# Fitting a nanobody to a pyridoxamine 5'-phosphate oxidase domain protein

How does a binder cover exposed aromatic and aliphatic side chains while accommodating the charges and backbone groups around them? This site, built largely of strands and loops, poses that problem. It belongs to a pyridoxamine 5'-phosphate oxidase N-terminal domain-containing protein from Bacteroidia.

Target: MATEGGGQPHASLIAITPVSEFRQIFFATYRNTRKFTNLINNGRVAVLIQGEDTELSHEPSGYALTAYGNAQEVGKTDYEEILKAHVHRNPDLANSLQSADLAVFLIKIETYQMVRGFDDVTWWPMGDSGL

Starting nanobody: QVQLVESGGGSVQAGGSLRLSCAASGYTYGIVFLGWFRQAPGKEREGVAALDAVNGATYYADSVKGRFTVSLDNAKNTVYLQMNSLKPEDTALYYCAAAVIDFSSPPGPRVKIYWGQGTQVTVSA

Predicted starting complex, target first:
């Protein structure tokens, strides 16, 4: 996930859970992090999701998906079922998600973009523009 | 675990019209893009049209812009390609494709592209 603070980009790994058929993405982060400070001041984010290799092929995963959207902090009590699903999907986070310092966010997705390799986006007729 | 079934291919004369359909089934809530690709003999597969399943935005290759229209029926999980003013150069095997965010495989979410079997479109001069 890419965030911004004072003109400085910051990239971090996040675990995500889908909400509302991928119109929203749920994630968690600690309050004492650069990512949290950035998000409180600017909710605009980009999330890169890596492509998968095919089961029957030596095809390299040369593609990825970028989700562009706006992140907002939400209450844990208002999203208990999604939080449980998030912990179930990411069991390594179970102890972390019980922390009082853990904040939870929803990203409202504005658009998706398919990308392939470093220089080639020609697979998908989406044009050359980022957001 | 997404299955795509295309239909509506066939032979037409130049200037004719065809409508392709692609029914998606299985894990359809993970679909973020639906699109149409084509491959002519001896050529690379190329993108024809795409639809962003989140915001409904549509995209077209320059070669088909103004002639082809992509649309989605959300209730049926079916994407359509309306092809008008067909040219011999549009002759190809047409594939439906879906970009899916898959959470079922460790170590985490991946984007996977699912392909239909293809449907032949042949345009006679």
């Amino acid at each position: 996930m890419a965030t911004e603070g004072g003109g400085q980009p910051h990239a971090s790994l996040i675990a995500i859970t889908p909400v509302s058929e991928f119109r929203q993405i749920f994630f968690a982060t600690y309050r004492n992090t650069r990512k949290f400070t950035n998000l409180i001041n600017n909710g605009r984010v980009a999330v890169l999701i890596q492509g998968e290799d095919t089961e029957l092929s030596h095809e390299p995963s040369g593609y990825a998906l970028t989700a562009y959207g706006n992140a907002q902090e939400v209450g844990k009590t208002d999203y208990e079922e999604i939080l449980k699903a998030h912990v179930h999907r990411n069991p390594d986070l179970a102890n972390s998600l019980q922390s009082a310092d853990l904040a939870v966010f929803l990203i409202k997705i504005e658009t998706y973009q398919m990308v392939r390799g470093f220089d080639d986006v020609t697979w998908w007729p989406m044009g050359d523009s980022g957001l | 675990q997404v299955q795509l079934v295309e239909s509506g291919g066939g032979s037409v004369q130049a200037g004719g019209s065809l409508r392709l359909s692609c029914a998606a089934s299985g894990y359809t809530y993970g679909i973020v893009f639906l699109g149409w690709f084509r491959q002519a003999p001896g050529k690379e597969r190329e993108g024809v049209a795409a639809l962003d399943a989140v915001n409904g935005a549509t995209y077209y290759a320059d070669s088909v812009k103004g002639r082809f229209t992509v649309s989605l029926d959300n209730a049926k999980n079916t994407v359509y390609l309306q092809m008008n003013s067909l040219k011999p150069e549009d002759t190809a095997l047409y594939y439906c494709a879906a970009a899916v965010i898959d959470f079922s495989s460790p170590p985490g979410p991946r984007v996977k592209i699912y392909w239909g079997q293809g449907t032949q479109v042949t345009v006679s001069a």

Every structure here, and every gain, loss or tie, is a computational estimate rather than a measurement. Numbering is sequential along each chain, and residues belong to the binder unless marked as the target's.

## 1. G30F and V32R

Q: If G30F and V32R go into CDR1, is the complex more or less stable?

A: Far less stable, by prediction. Originally, G30 grazes target F22, and V32 rests against target F22, L65 and Y112. The mutant cannot be placed reliably, so its contacts are unknown. Crowding or a buried charge could be responsible. The starting design remains the running best.

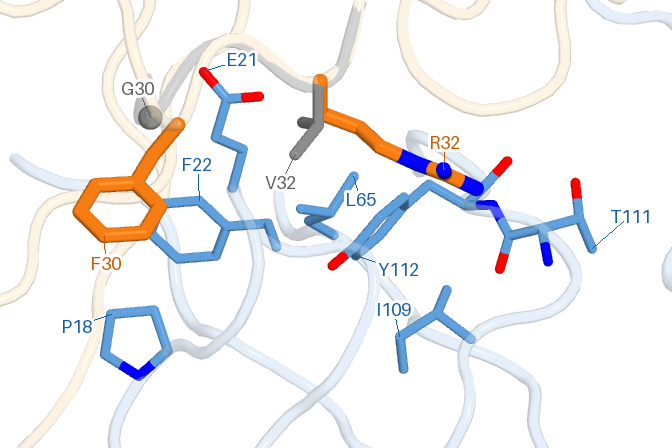
V32R and G30F overlaid on the earlier pose near target F22, L65 and Y112, with old side chains gray, new ones orange and target residues blue. Here and below, any dashes link polar atoms that lie close in one sampled model; only those that persist from model to model count as bonds in the text.

## 2. A53R and F103V

Q: A53R with F103V would impair recognition of the target. True?

A: Not true; predicted recognition improves. In CDR2, A53 only brushes target R23, whereas R53 forms a salt bridge with target E21. In CDR3, V103 keeps phenylalanine's contacts with target I16, P18, F22 and R89. The new charge pair may help, though neither mutation is isolated. Both carry forward.

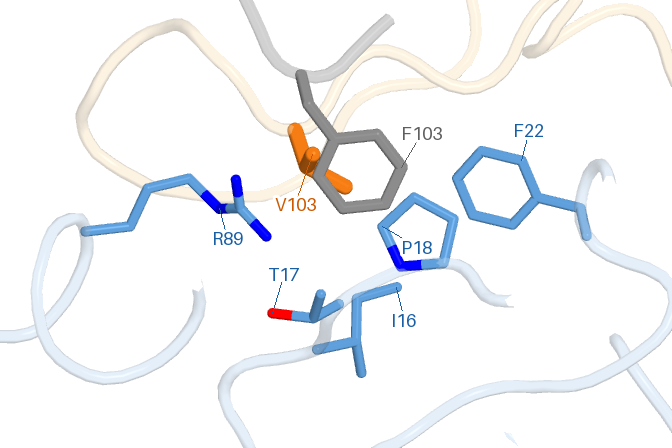
F103V beside target I16, P18, F22 and R89.

## 3. N55F, A99N, P109I and R110L

Q: What would you expect from N55F in CDR2 with A99N, P109I and R110L in CDR3?

A: Expect much weaker binding. F55 trades hydrogen bonds to target E110 and T111 for packing, and L110 gives up a salt bridge to target E52. N99 reaches target Y63 and I109 adds target P18, but the pose shifts. Extra packing apparently cannot replace the polar links. The running best stands.

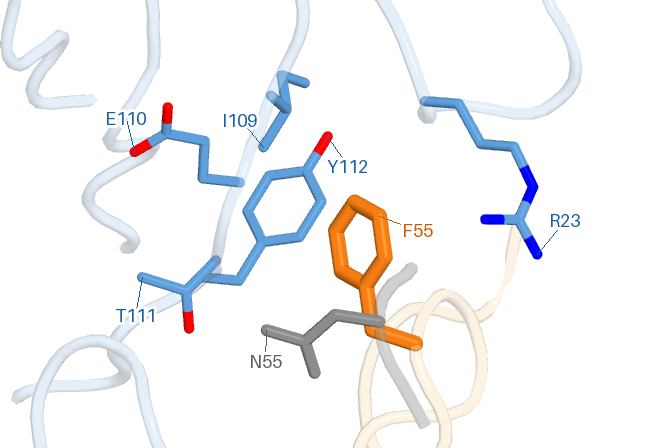
N55F near target I109, E110, T111 and Y112.

## 4. N55P

Q: If we introduce N55P, should the binder improve?

A: No, expect no meaningful change. Proline lies against target T111 but cannot donate asparagine's hydrogen bonds, and nearby D52 loses its own to target T111 and Y112. The contacts do not explain why this costs so little. N55 stays.

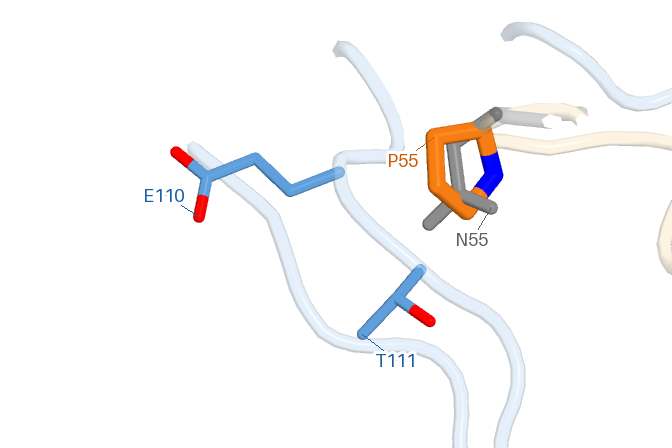
N55P beside target E110 and T111.

## 5. G30S, G35E, V103Y and S104R

Q: Are G30S, G35E, V103Y and S104R tolerated without loss of affinity?

A: Yes, and predicted affinity even improves. Both CDR1 glycines make only glancing contact. Now S30 meets target F22, while E35 forms a salt bridge with target R116 and a hydrogen bond with target W124. In CDR3, Y103 keeps valine's partners, and R104 gains contact with target R89 despite their like charges. E35 offers a plausible explanation, but the credit is shared. All four join the running best.

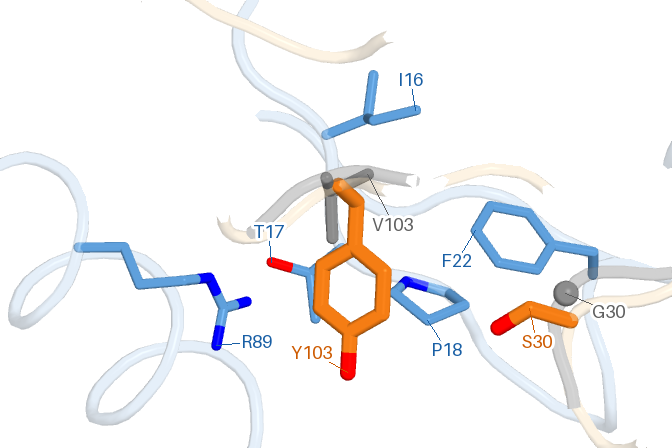
V103Y and G30S around target P18, F22 and R89.

## 6. R53M, V54P, I101Y and K112D

Q: With R53M and V54P in CDR2, and I101Y and K112D in CDR3, is the complex more or less stable?

A: Much less stable in the prediction, with no dependable pose. Tyrosine may overfill I101's space among target F22, I49, L65 and Y112. Aspartate may repel target E52, the salt-bridge partner of K112, and the CDR2 mutations could disturb the loop near target R23. None is kept.

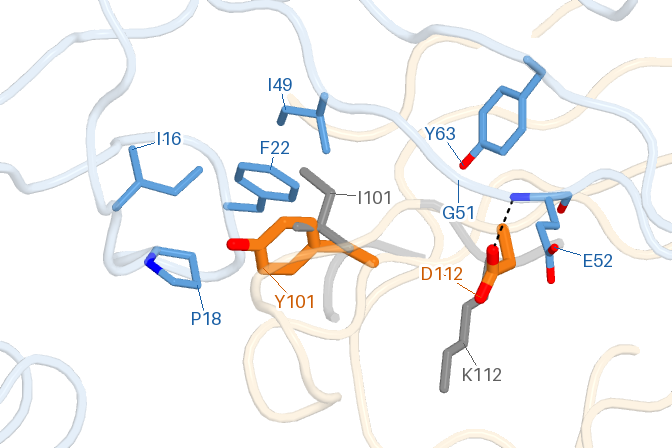
I101Y and K112D with target F22, I49, E52 and Y63.

## 7. Y29R, E35D, R104N and K112F

Q: Y29R, E35D, R104N and K112F together would impair recognition. True?

A: True, computed recognition suffers. The shorter D35 loses the links to target R116 and W124, suggesting that reach matters as well as charge. Also in CDR1, R29 loses target P18. F112 touches target E52 without a salt bridge, while N104 still meets target R89. The blame cannot be apportioned, and the running best holds.

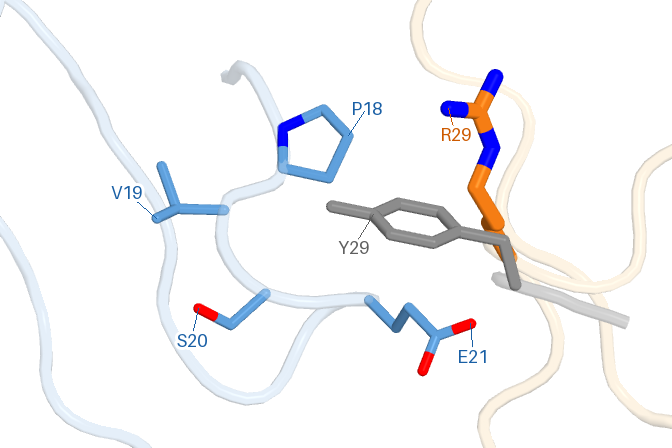
Y29R beside target P18, S20 and E21.

## 8. V54A

Q: What would you expect from V54A in CDR2?

A: Expect stronger binding, probably. Alanine still nestles against target I109 and Y112, but loses valine's packing and backbone hydrogen bond with target R23. Elsewhere, V111 gains target I49. The smaller side chain may let the binder settle better, although the contacts alone do not establish why. V54A carries forward.

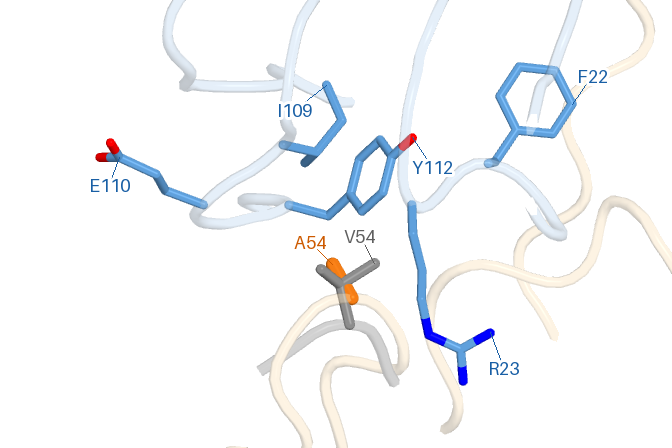
V54A near target R23, I109 and Y112.

## 9. S30T, N55F, P109T and V111I

Q: Should S30T, N55F, P109T and V111I improve the binder?

A: No, expect a steep decline. T30 draws away from target F22, and F55 exchanges its hydrogen bond to target E110 for packing. In CDR3, T109 adds target I49, while I111 keeps the backbone pairing with target Q50 and E52 but loses a hydrogen bond to target Y63. Any of these may contribute, and all are dropped.

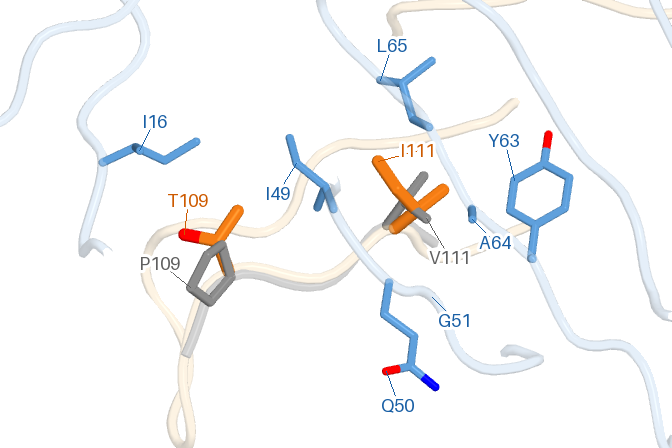
V111I and P109T among target I16, I49, Y63 and L65.

## 10. K112H

Q: Is K112H in CDR3 tolerated without loss of affinity?

A: Yes, modelled affinity is about unchanged. In the running best, K112 now leans on target E52 without a salt bridge, and histidine does likewise. A full positive charge seems unnecessary here. K112 stays.

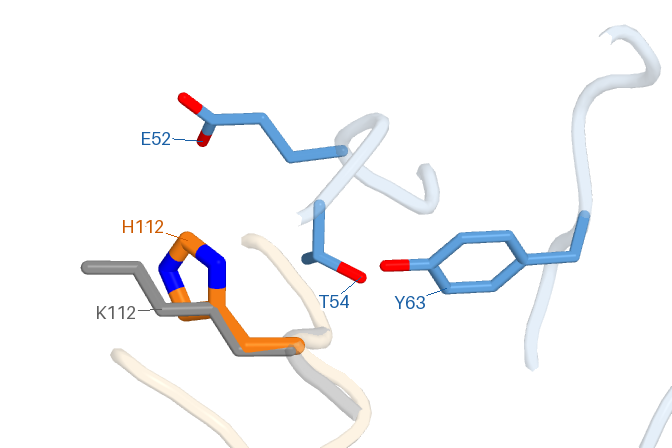
K112H near target E52, T54 and Y63.

## 11. Y59V and I113P

Q: If Y59V enters CDR2 and I113P enters CDR3, is the complex more or less stable?

A: Less stable, as modelled. V59 keeps target W124 and P125 and adds target W123, while P113 still touches target Y63. However, hydrogen bonds disappear between E35 and target W124, and between V111 and target Y63. Proline may distort the nearby backbone, though Y59V could also matter. Neither is kept.

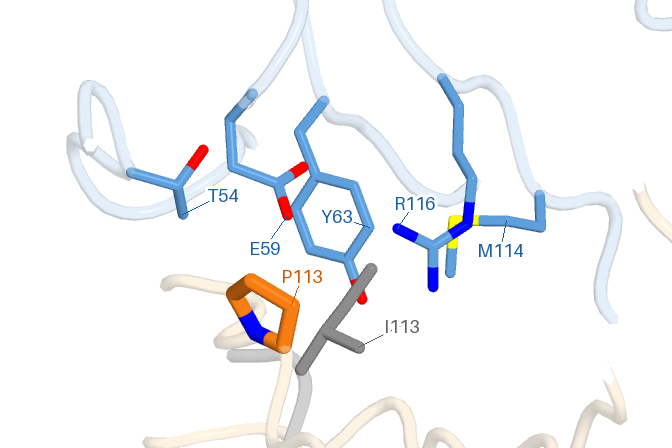
I113P near target Y63, M114 and R116.

## 12. F33L

Q: F33L in CDR1 would impair recognition. True?

A: Not true; predicted recognition stays steady. Leucine keeps target M114 but loses target W124, while D52 regains a hydrogen bond to target T111. The ring appears dispensable, but replacing it brings no clear gain, so F33 remains.

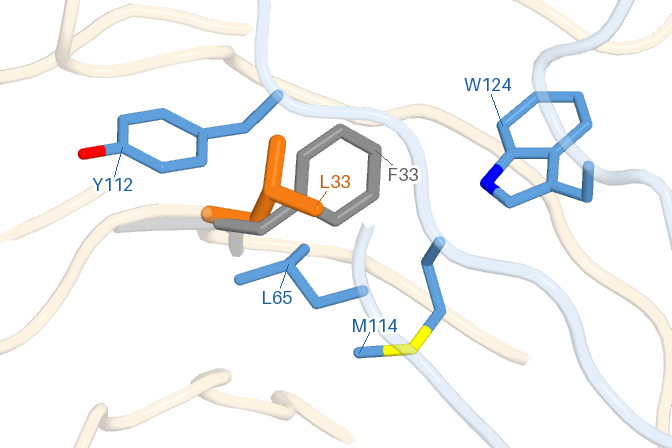
F33L beside target M114 and W124.

## 13. Y29K

Q: What would you expect from Y29K in CDR1?

A: Expect roughly unchanged binding. Lysine still touches target E21 but loses target P18 and the hydrogen bonds to the backbone of target S20 and E21. Those contacts may be worth little, or a restored salt bridge from K112 to target E52 may compensate. Y29 stays.

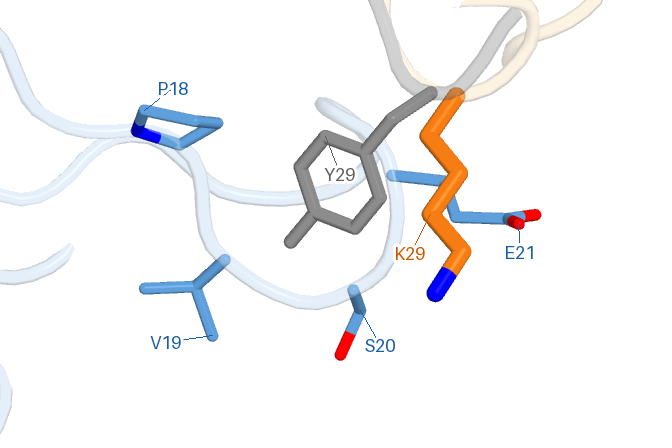
Y29K beside target P18, S20 and E21.

## 14. F33L and K112H

Q: If we combine F33L and K112H, should the binder improve?

A: No, expect little difference. L33 only skims target M114, while H112 hydrogen-bonds to the backbone of target E52 and touches target T54. R110 gains a salt bridge to target E52. Gains and losses seem to balance, and the running best is unchanged.

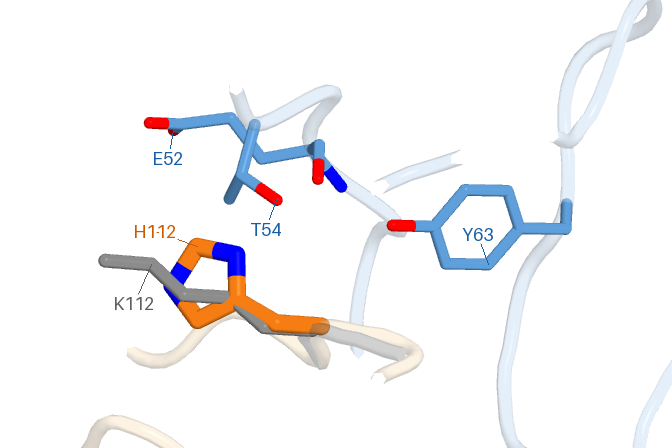
K112H in the double mutant, near target E52, T54 and Y63.

## 15. D52R and A54L

Q: Are D52R and A54L in CDR2 tolerated without loss of affinity?

A: No, predicted affinity falls. R52 keeps the hydrogen bond to the backbone of target Y112 but loses aspartate's packing. L54 exchanges target Y112 for target R23 and T111, and N55 loses its bond to target E110. Added bulk at either position may displace the loop. Neither carries forward.

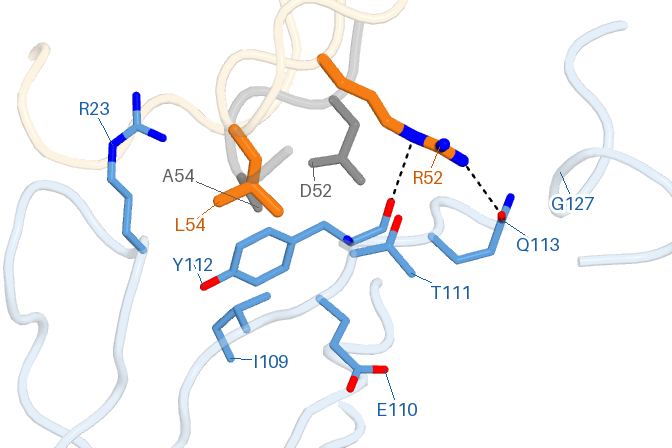
D52R and A54L near target R23, I109, T111 and Y112.

## 16. Y103K

Q: If Y103K goes into CDR3, is the complex more or less stable?

A: It is predicted to be far less stable. Tyrosine covers target I16, P18, F22 and R89. Lysine retains only target P18 and brings a positive charge close to target R89. Lost nonpolar contact and repulsion probably act together. Y103 stays.

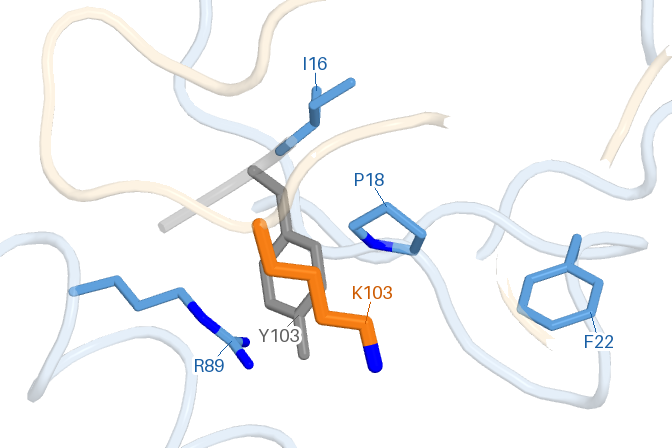
Y103K among target I16, P18, F22 and R89.

## 17. V32Y

Q: V32Y in CDR1 would impair recognition. True?

A: True, and the predicted loss is large. Tyrosine keeps target F22 and Y112 and adds target P18, while Y29 loses target P18 and its hydrogen bonds. Since Y29K tolerates similar losses, crowding by the larger ring is the likelier cause. V32 stays.

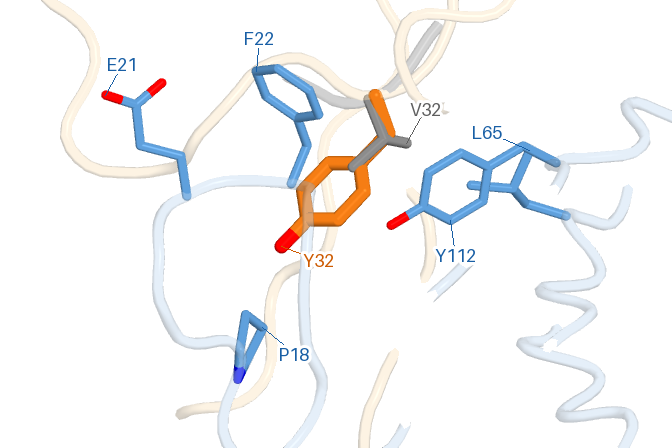
V32Y among target P18, F22 and Y112.

## The overall best design

Mutant 8 is the overall best, predicted to be far better than the start. It carries G30S, G35E, A53R, V54A, F103Y (by way of valine) and S104R.

Final sequence: QVQLVESGGGSVQAGGSLRLSCAASGYTYSIVFLEWFRQAPGKEREGVAALDRANGATYYADSVKGRFTVSLDNAKNTVYLQMNSLKPEDTALYYCAAAVIDYRSPPGPRVKIYWGQGTQVTVSA

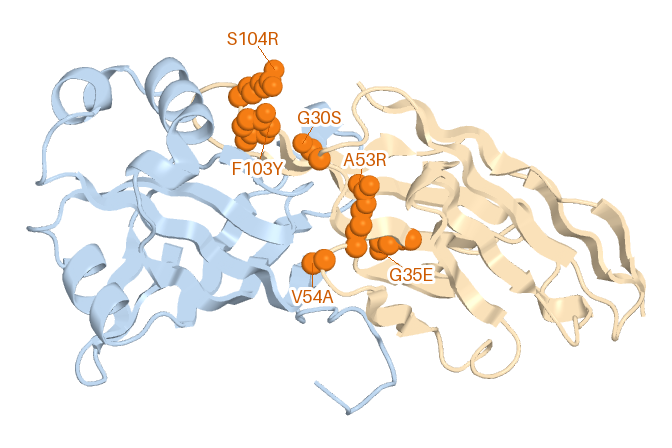
The final complex, with the target pale blue, the binder pale orange and side chains that differ from the start as orange spheres.

## What this target wants

The predictions favor a closely fitted nonpolar core. V32, I101 and Y103 gather around target F22, while V111 lies against target I49, Y63 and L65 and pairs its backbone with target Q50 and E52. Position 32 suits a compact side chain. Position 103 accepts phenylalanine, valine or tyrosine, all uncharged and able to pack.

Around that core, they favor alanine at 54, the only improvement traced to a single mutation. Glutamate at 35 facing target R116 and arginine at 53 facing target E21 supply complementary charges, though each arrives with other mutations. Positions 29, 33, 55 and 112 each tolerate at least one substitution.

The clearest things to avoid are bulk at 32 and lysine at 103. Combined mutants also argue, less firmly, against large residues at 52, 54 and 101, phenylalanine at 55, a shorter acid at 35 and proline at 113.